# Substitutions in a minibinder against Gp182

Target, Gp182: MSSEETTGMKEIALTVLGHTNFNYSYHGSLDSYVISDPDSGKIILAVARERVLDIEKDIRARRYHFEL

Starting binder, 77 residues: MRSRLEAILAPLGIFSKIIVGLYEKIDDPEFKREIEEKVEEGRKYPYNSPEFRAIAREIAKIVLDKFQEEVEKEEAQ

Modelled complex:
Amino acid sequence: MSSEETTGMKEIALTVLGHTNFNYSYHGSLDSYVISDPDSGKIILAVARERVLDIEKDIRARRYHFEL
Amino acid sequence: MRSRLEAILAPLGIFSKIIVGLYEKIDDPEFKREIEEKVEEGRKYPYNSPEFRAIAREIAKIVLDKFQEEVEKEEAQ
């Protein structure tokens, strides 16, 4: 997991889930990053690897739009 | 199918892009057919109507549940 993709996944977690305190992992057969609950191990969210940076860019663009 | 799926999920904002990406990662014909049926059902309603949004959320749930199932199969091996 590159540092850019890790940053992107944390931005996604913050935006969609409200905080970043989760377990982050990569599942190679599905080529996706997975956000799971550290206590239960349940998958909460997943993001296809090739989408992480695009979604991060969209999040940042929406933040700029709201600044007026 | 991708463009139609994106159109149905559009009210979900950022989440729609997440779901479309996961949909594309799951190689299961029955799953793909189930999603296609829901997309066509959603197209019957006005964009962003309560019914349209309900179907969008249902599709998102199906995709996430299927993704969880695929991960569990992999971990069981």

The site has two parts. The target's strands and loops present Leu30, Ile43, Leu45 and Ala46, while a neighboring helix mixes nonpolar Ile55 and Ile59 with charged Glu50, Arg51, Asp58 and Arg62. The binder meets them mainly with its second and fourth helices.

All structures and binding outcomes here are computed predictions, not laboratory measurements. Each step changes the binder and is compared with the baseline, the best design so far.

Step 1. Leu22, in the second helix, rests against target Ala46 and Val47. Is methionine in place of Leu22 enhancing, neutral or detrimental for affinity? Prediction: detrimental. Methionine shifts toward target Leu45, and binder Glu24 loses its salt bridge to target Arg51. The longer, unbranched chain may seat the helix differently.

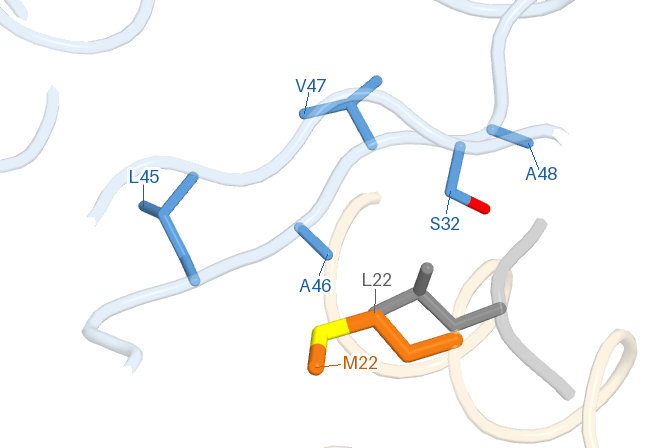
Methionine in place of Leu22 beside target Leu45, Ala46 and Val47, with the old side chain gray, the new one orange and target residues blue. These views use one predicted model apiece and draw its polar contacts as dashes; the text follows the consensus of the predictions, so the two can differ.

Step 2. Gly21, in the same helix, only grazes target Ala48 and Arg51. How does glutamate in place of Gly21 affect affinity? Prediction: affinity decreases sharply. Glutamate pairs with Arg51 but sits near the target's negative Glu50, while binder Glu24 loses Arg51 and Lys17 leaves target Ile55. Crowding and repulsion probably outweigh the new salt bridge.

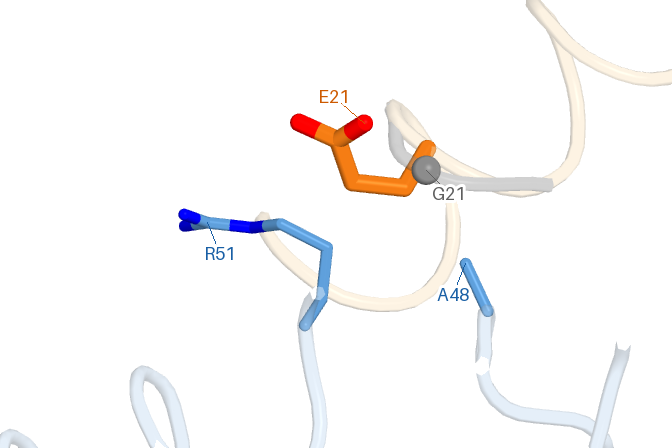
Glutamate in place of Gly21, with target Ala48 and Arg51.

Step 3. Binder Arg43, in the third helix, has no lasting contact with the target. What happens to binding with lysine in place of Arg43? Prediction: it is roughly unchanged. Lysine keeps the charge and also stays clear of the interface. The baseline stands.

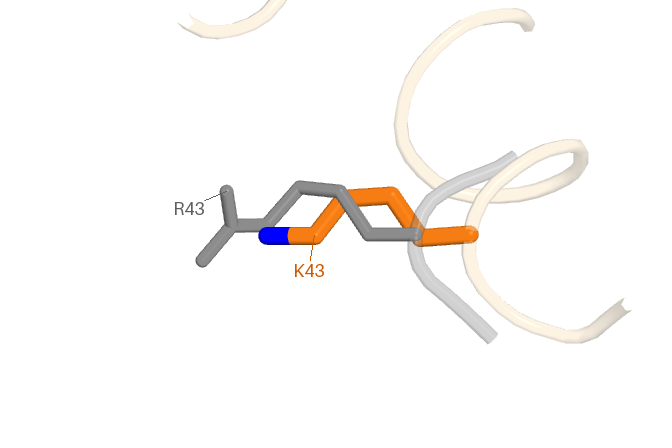
Lysine in place of binder Arg43, with no target residue near enough to draw.

Step 4. Back at the glycine skimming target Ala48 and Arg51, does histidine in place of Gly21 make the association less stable? Prediction: yes, it becomes less stable. Histidine leans on Arg51, but the same Glu24 and Lys17 contacts disappear as in step 2. With two different side chains faring worse, space here seems tight.

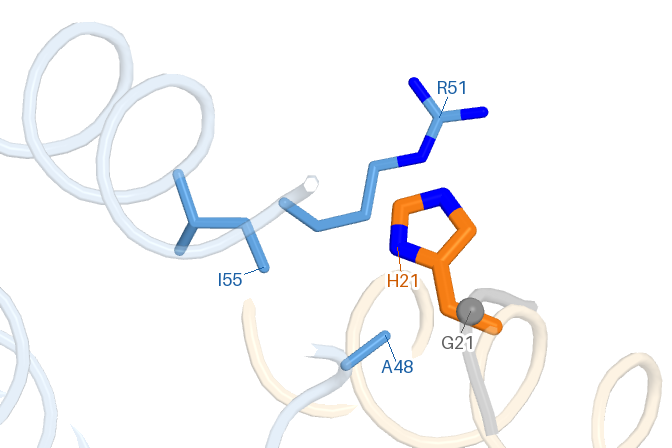
Histidine in place of Gly21, with target Ala48, Arg51 and Ile55.

Step 5. Lys25, in the second helix, touches target Ala48 and forms salt bridges with Asp31 and Glu50. True or false: arginine in place of Lys25 favors binding. Prediction: false; binding is about the same. Arginine keeps only the Ala48 contact, so those bridges may contribute little. Lysine stays.

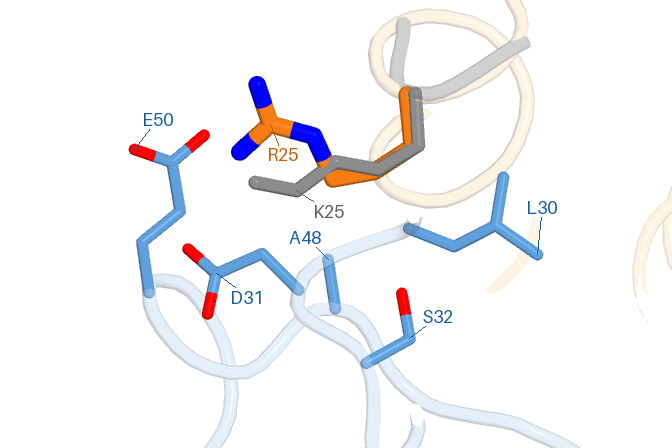
Arginine in place of Lys25, with target Asp31, Ala48 and Glu50.

Step 6. Ile14, in the second helix, lies against target Asp58, Ile59 and Arg62. Claim: lysine in place of Ile14 improves predicted binding. Agree or disagree? Prediction: disagree; it binds worse. Lysine still touches Asp58 and Ile59 but forms no salt bridge and loses Arg62. A charged tip likely suits this partly nonpolar patch poorly.

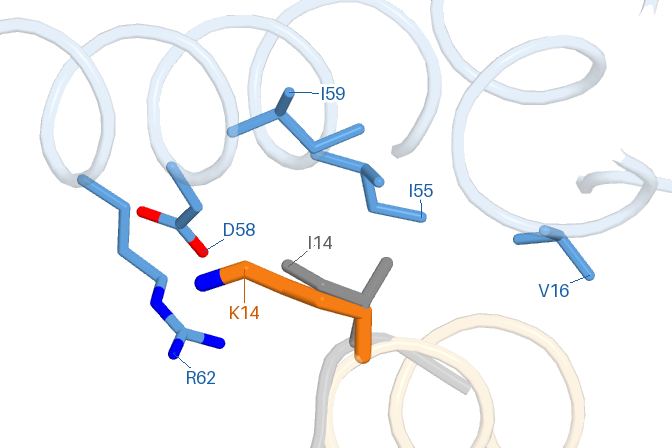
Lysine in place of Ile14, with target Asp58, Ile59 and Arg62.

Step 7. Ile14 meets the target helix, while in the binder's fourth helix Glu70 touches target Leu30, Glu74 hydrogen-bonds to Ser29 and Glu75 brushes His27. Is the combination of valine in place of Ile14, tyrosine in place of Glu70, and leucine in place of both Glu74 and Glu75 enhancing, neutral or detrimental? Prediction: strongly detrimental. No reliable binding arrangement emerges, and no single substitution can be blamed.

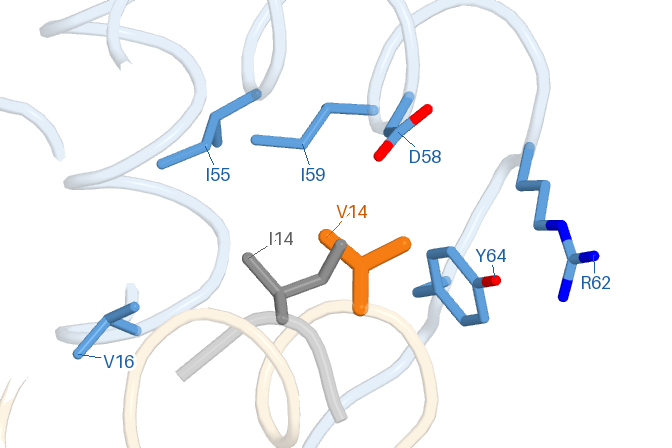
Valine in place of Ile14, with target Ile55, Asp58, Ile59 and Arg62.

Step 8. Ile14 still contacts target Asp58, Ile59 and Arg62. How does glutamate in place of Ile14 affect affinity? Prediction: affinity decreases. Glutamate reaches target Tyr64 but sits beside the like-charged Asp58, and binder Ile18 loses target Leu45. Both charges fare worse here, suggesting a preference for nonpolar packing.

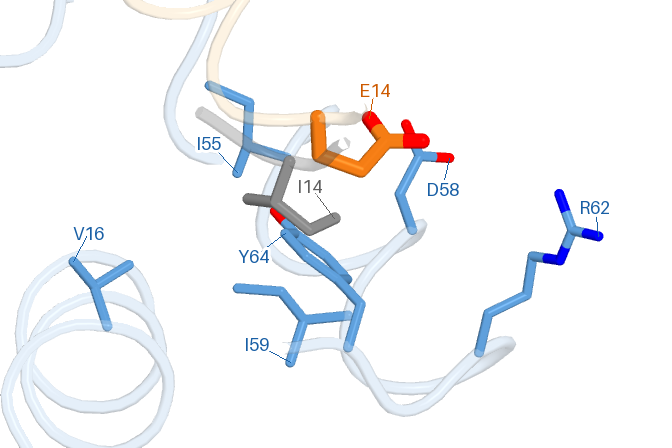
Glutamate in place of Ile14, with target Asp58, Ile59, Arg62 and Tyr64.

Step 9. Lys17 touches target Ile55 and pairs with Asp58, Lys25 bridges Asp31 and Glu50, Phe67 covers Leu30, Ser32, Val34 and Ala46, and Glu75 grazes His27. What happens with glutamine in place of Lys17, arginine in place of Lys25, tryptophan in place of Phe67 and serine in place of Glu75? Prediction: binding gets much weaker. The complex cannot be placed with confidence. Arginine alone is tolerated, so the other substitutions or their combination are the likelier cause.

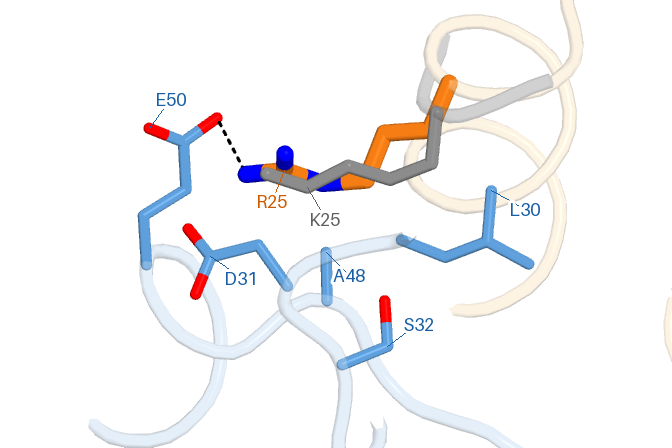
Arginine in place of Lys25, with target Leu30, Asp31, Ala48 and Glu50.

Step 10. Gln68, in the fourth helix, rests on target Ile43. Does glutamate in place of Gln68 make the association less stable? Prediction: no, it becomes more stable. Glutamate is similar in shape and touches the same residue, so the contacts do not explain the gain. This becomes the baseline.

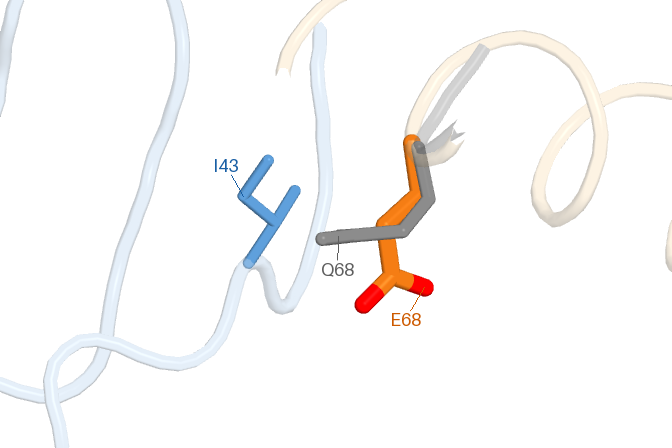
Glutamate in place of Gln68, with target Ile43.

Step 11. Lys17, in the second helix, lies on target Ile55 and pairs with Asp58. True or false: asparagine in place of Lys17 favors binding. Prediction: false; binding is essentially unaffected. Asparagine keeps Ile55 and trades the salt bridge for a hydrogen bond to target Arg51, which binder Val20 now touches too. The exchange appears even, and lysine stays.

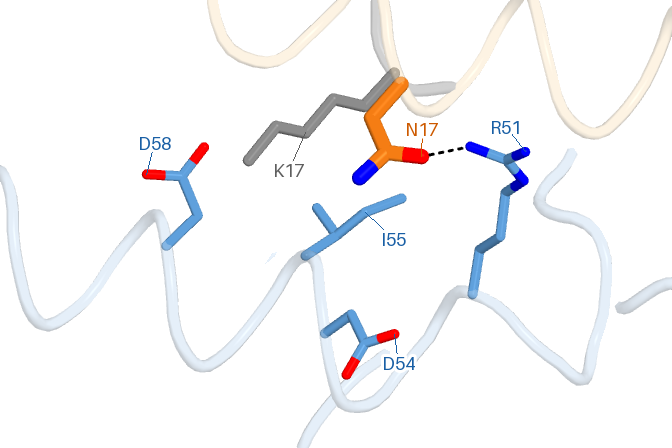
Asparagine in place of Lys17, with target Arg51, Ile55 and Asp58.

Step 12. Arg2, in the first helix, sits near the target's like-charged Arg51. Lys17 meets target Ile55 and Asp58, Leu64 brushes Leu45, and Asp65 has no regular partner. Claim: serine in place of Arg2, asparagine in place of Lys17, glutamine in place of Leu64 and alanine in place of Asp65 together improve predicted binding. Agree or disagree? Prediction: agree, it binds better. Asparagine again bonds to Arg51, and the other three make no stable target contact. Relief of repulsion at position 2 may help, but no variant isolates it. All four enter the baseline.

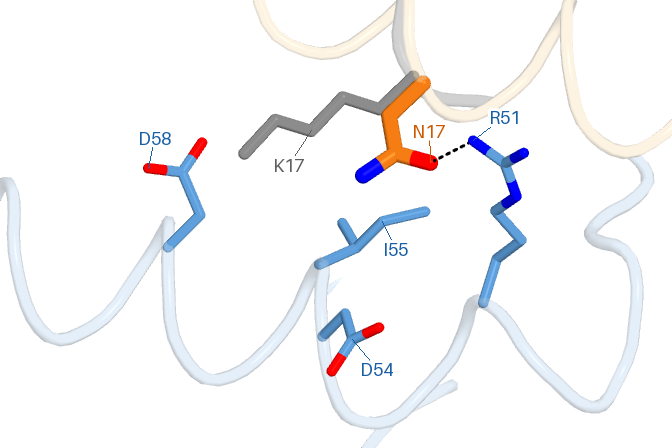
Asparagine in place of Lys17, with target Arg51, Asp54, Ile55 and Asp58.

Step 13. Phe67, in the fourth helix, now touches target Leu30, Ser32 and Ala46. Is methionine in place of Phe67 enhancing, neutral or detrimental? Prediction: enhancing. Methionine gives up Ser32 but adds Ile43 and Leu45, and binder Gln64 gains a hydrogen bond to the backbone of target Ile44. A flexible chain probably follows this nonpolar surface better than a rigid ring. It joins the baseline.

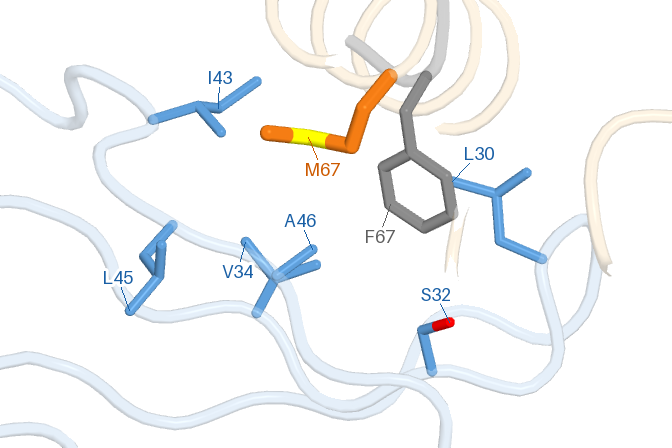
Methionine in place of Phe67, with target Leu30, Ile43, Leu45 and Ala46.

Step 14. Leu22 now touches only target Ala46. How does isoleucine in place of Leu22 affect affinity? Prediction: there is no discernible effect. Isoleucine adds target Val47, while binder Met67 loses target Leu30 and Glu72 loses target Ile43. Either branched side chain seems to fit, and leucine stays.

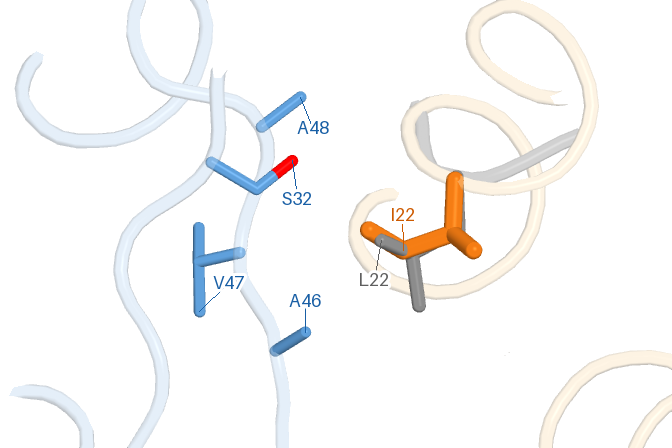
Isoleucine in place of Leu22, with target Ala46 and Val47.

Step 15. Leu22 touches target Ala46, Glu24 pairs with Arg51, Lys25 pairs with Asp31 and Glu50, and Glu70 rests on Leu30. What happens with phenylalanine in place of Leu22, glutamine in place of Glu24, valine in place of Lys25 and lysine in place of Glu70? Prediction: binding gets far weaker. The model finds no convincing docked position. Added bulk and the removal of salt-bridging groups could both contribute.

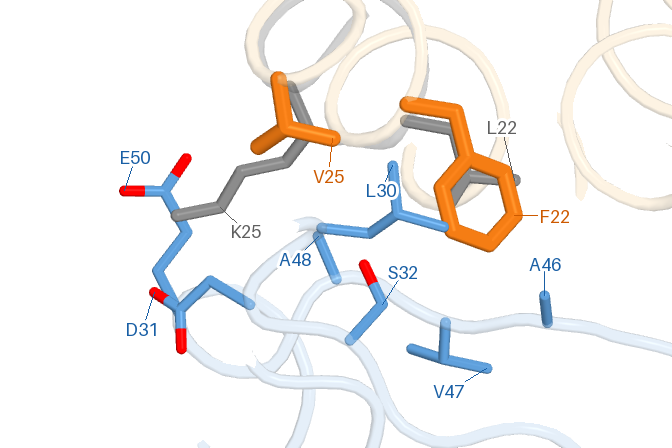
Valine in place of Lys25 and phenylalanine in place of Leu22, with target Asp31, Ala46, Ala48 and Glu50.

Step 16. Asn17 bonds to target Arg51, Gln64 bonds to the Ile44 backbone, Met67 spans the nonpolar patch around Leu45, and Phe52 stays off the target. Do lysine in place of Asn17, isoleucine in place of Phe52, leucine in place of Gln64 and phenylalanine in place of Met67 make the association less stable? Prediction: yes, much less stable. Lysine pairs with target Asp54 and Asp58, but both hydrogen bonds vanish and position 67 loses Ile43 and Leu45. Undoing step 13 probably explains part of the drop.

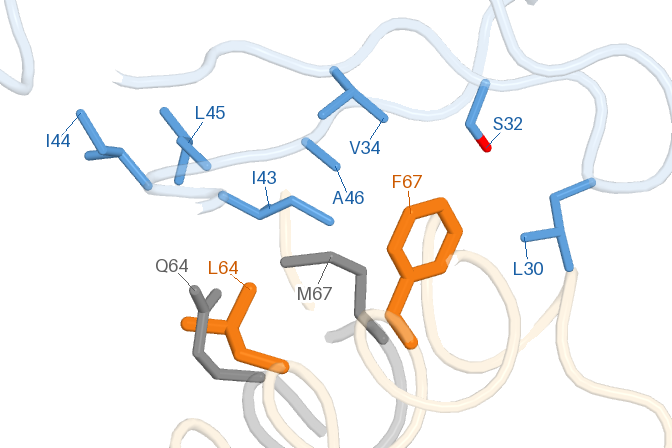
Phenylalanine in place of Met67 and leucine in place of Gln64, with target Leu30, Ile43, Ile44 and Leu45.

Step 17. Ile18 sits on target Leu45, Glu70 on Leu30 and Glu75 on His27, while Glu74 hydrogen-bonds to His27, Ser29 and the Gly28 backbone. True or false: alanine in place of Ile18, lysine in place of both Glu70 and Glu74, and leucine in place of Glu75 favor binding. Prediction: false; they strongly disfavor it. The binder's placement becomes uncertain. Lost nonpolar bulk and lost hydrogen-bond acceptors are both plausible causes.

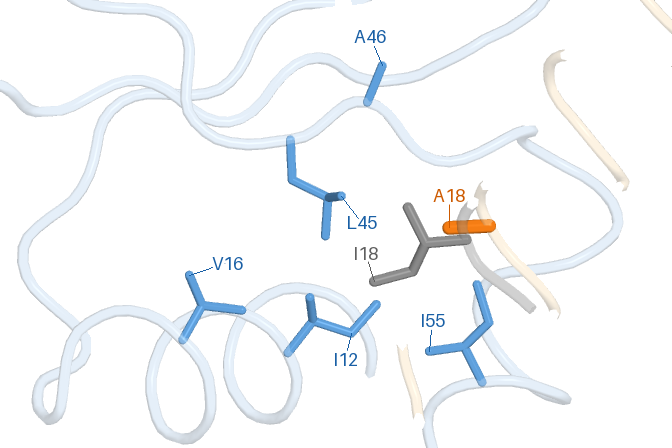
Alanine in place of Ile18, with target Leu45, Ala46 and Ile55.

The best design is the one from step 13, carrying Ser2, Asn17, Gln64, Ala65, Met67 and Glu68. It is predicted to bind far better than the start, with a confidently modelled interface.

Final binder: MSSRLEAILAPLGIFSNIIVGLYEKIDDPEFKREIEEKVEEGRKYPYNSPEFRAIAREIAKIVQAKMEEEVEKEEAQ

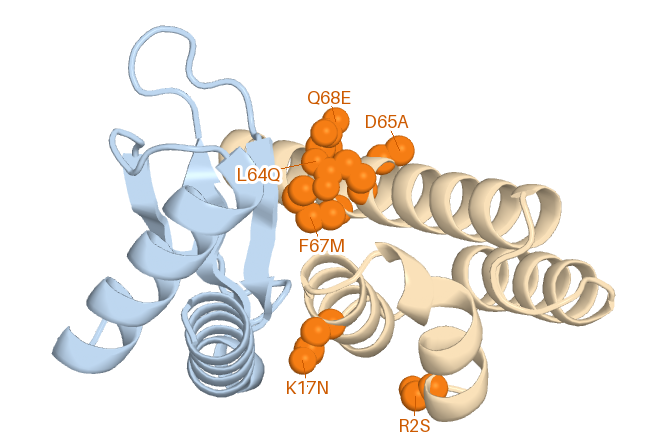
The final complex, with the target pale blue, the binder pale orange and side chains that differ from the start as orange spheres.

For this target, the predictions favor a nonpolar center: binder Phe15 and Ile18 on target Leu45, a branched leucine or isoleucine at 22 on Ala46, and flexible methionine at 67 across Leu30, Ile43, Leu45 and Ala46. On the target helix, they favor isoleucine at binder position 14 and glycine at 21, where a side chain seems to get in the way.

Around that center, they favor glutamate at 68 and accept lysine or asparagine at 17 and lysine or arginine at 25. The final model also uses binder Glu24, Gln64 and Glu74 for polar contacts with target Arg51, the Ile44 backbone and the region from His27 to Ser29, though none of the three is tested alone. The predictions argue against either charge at 14, glutamate or histidine at 21, and methionine at 22. They also advise caution with the glutamates at 70, 74 and 75, since every combination that replaces any of them is predicted to bind far worse.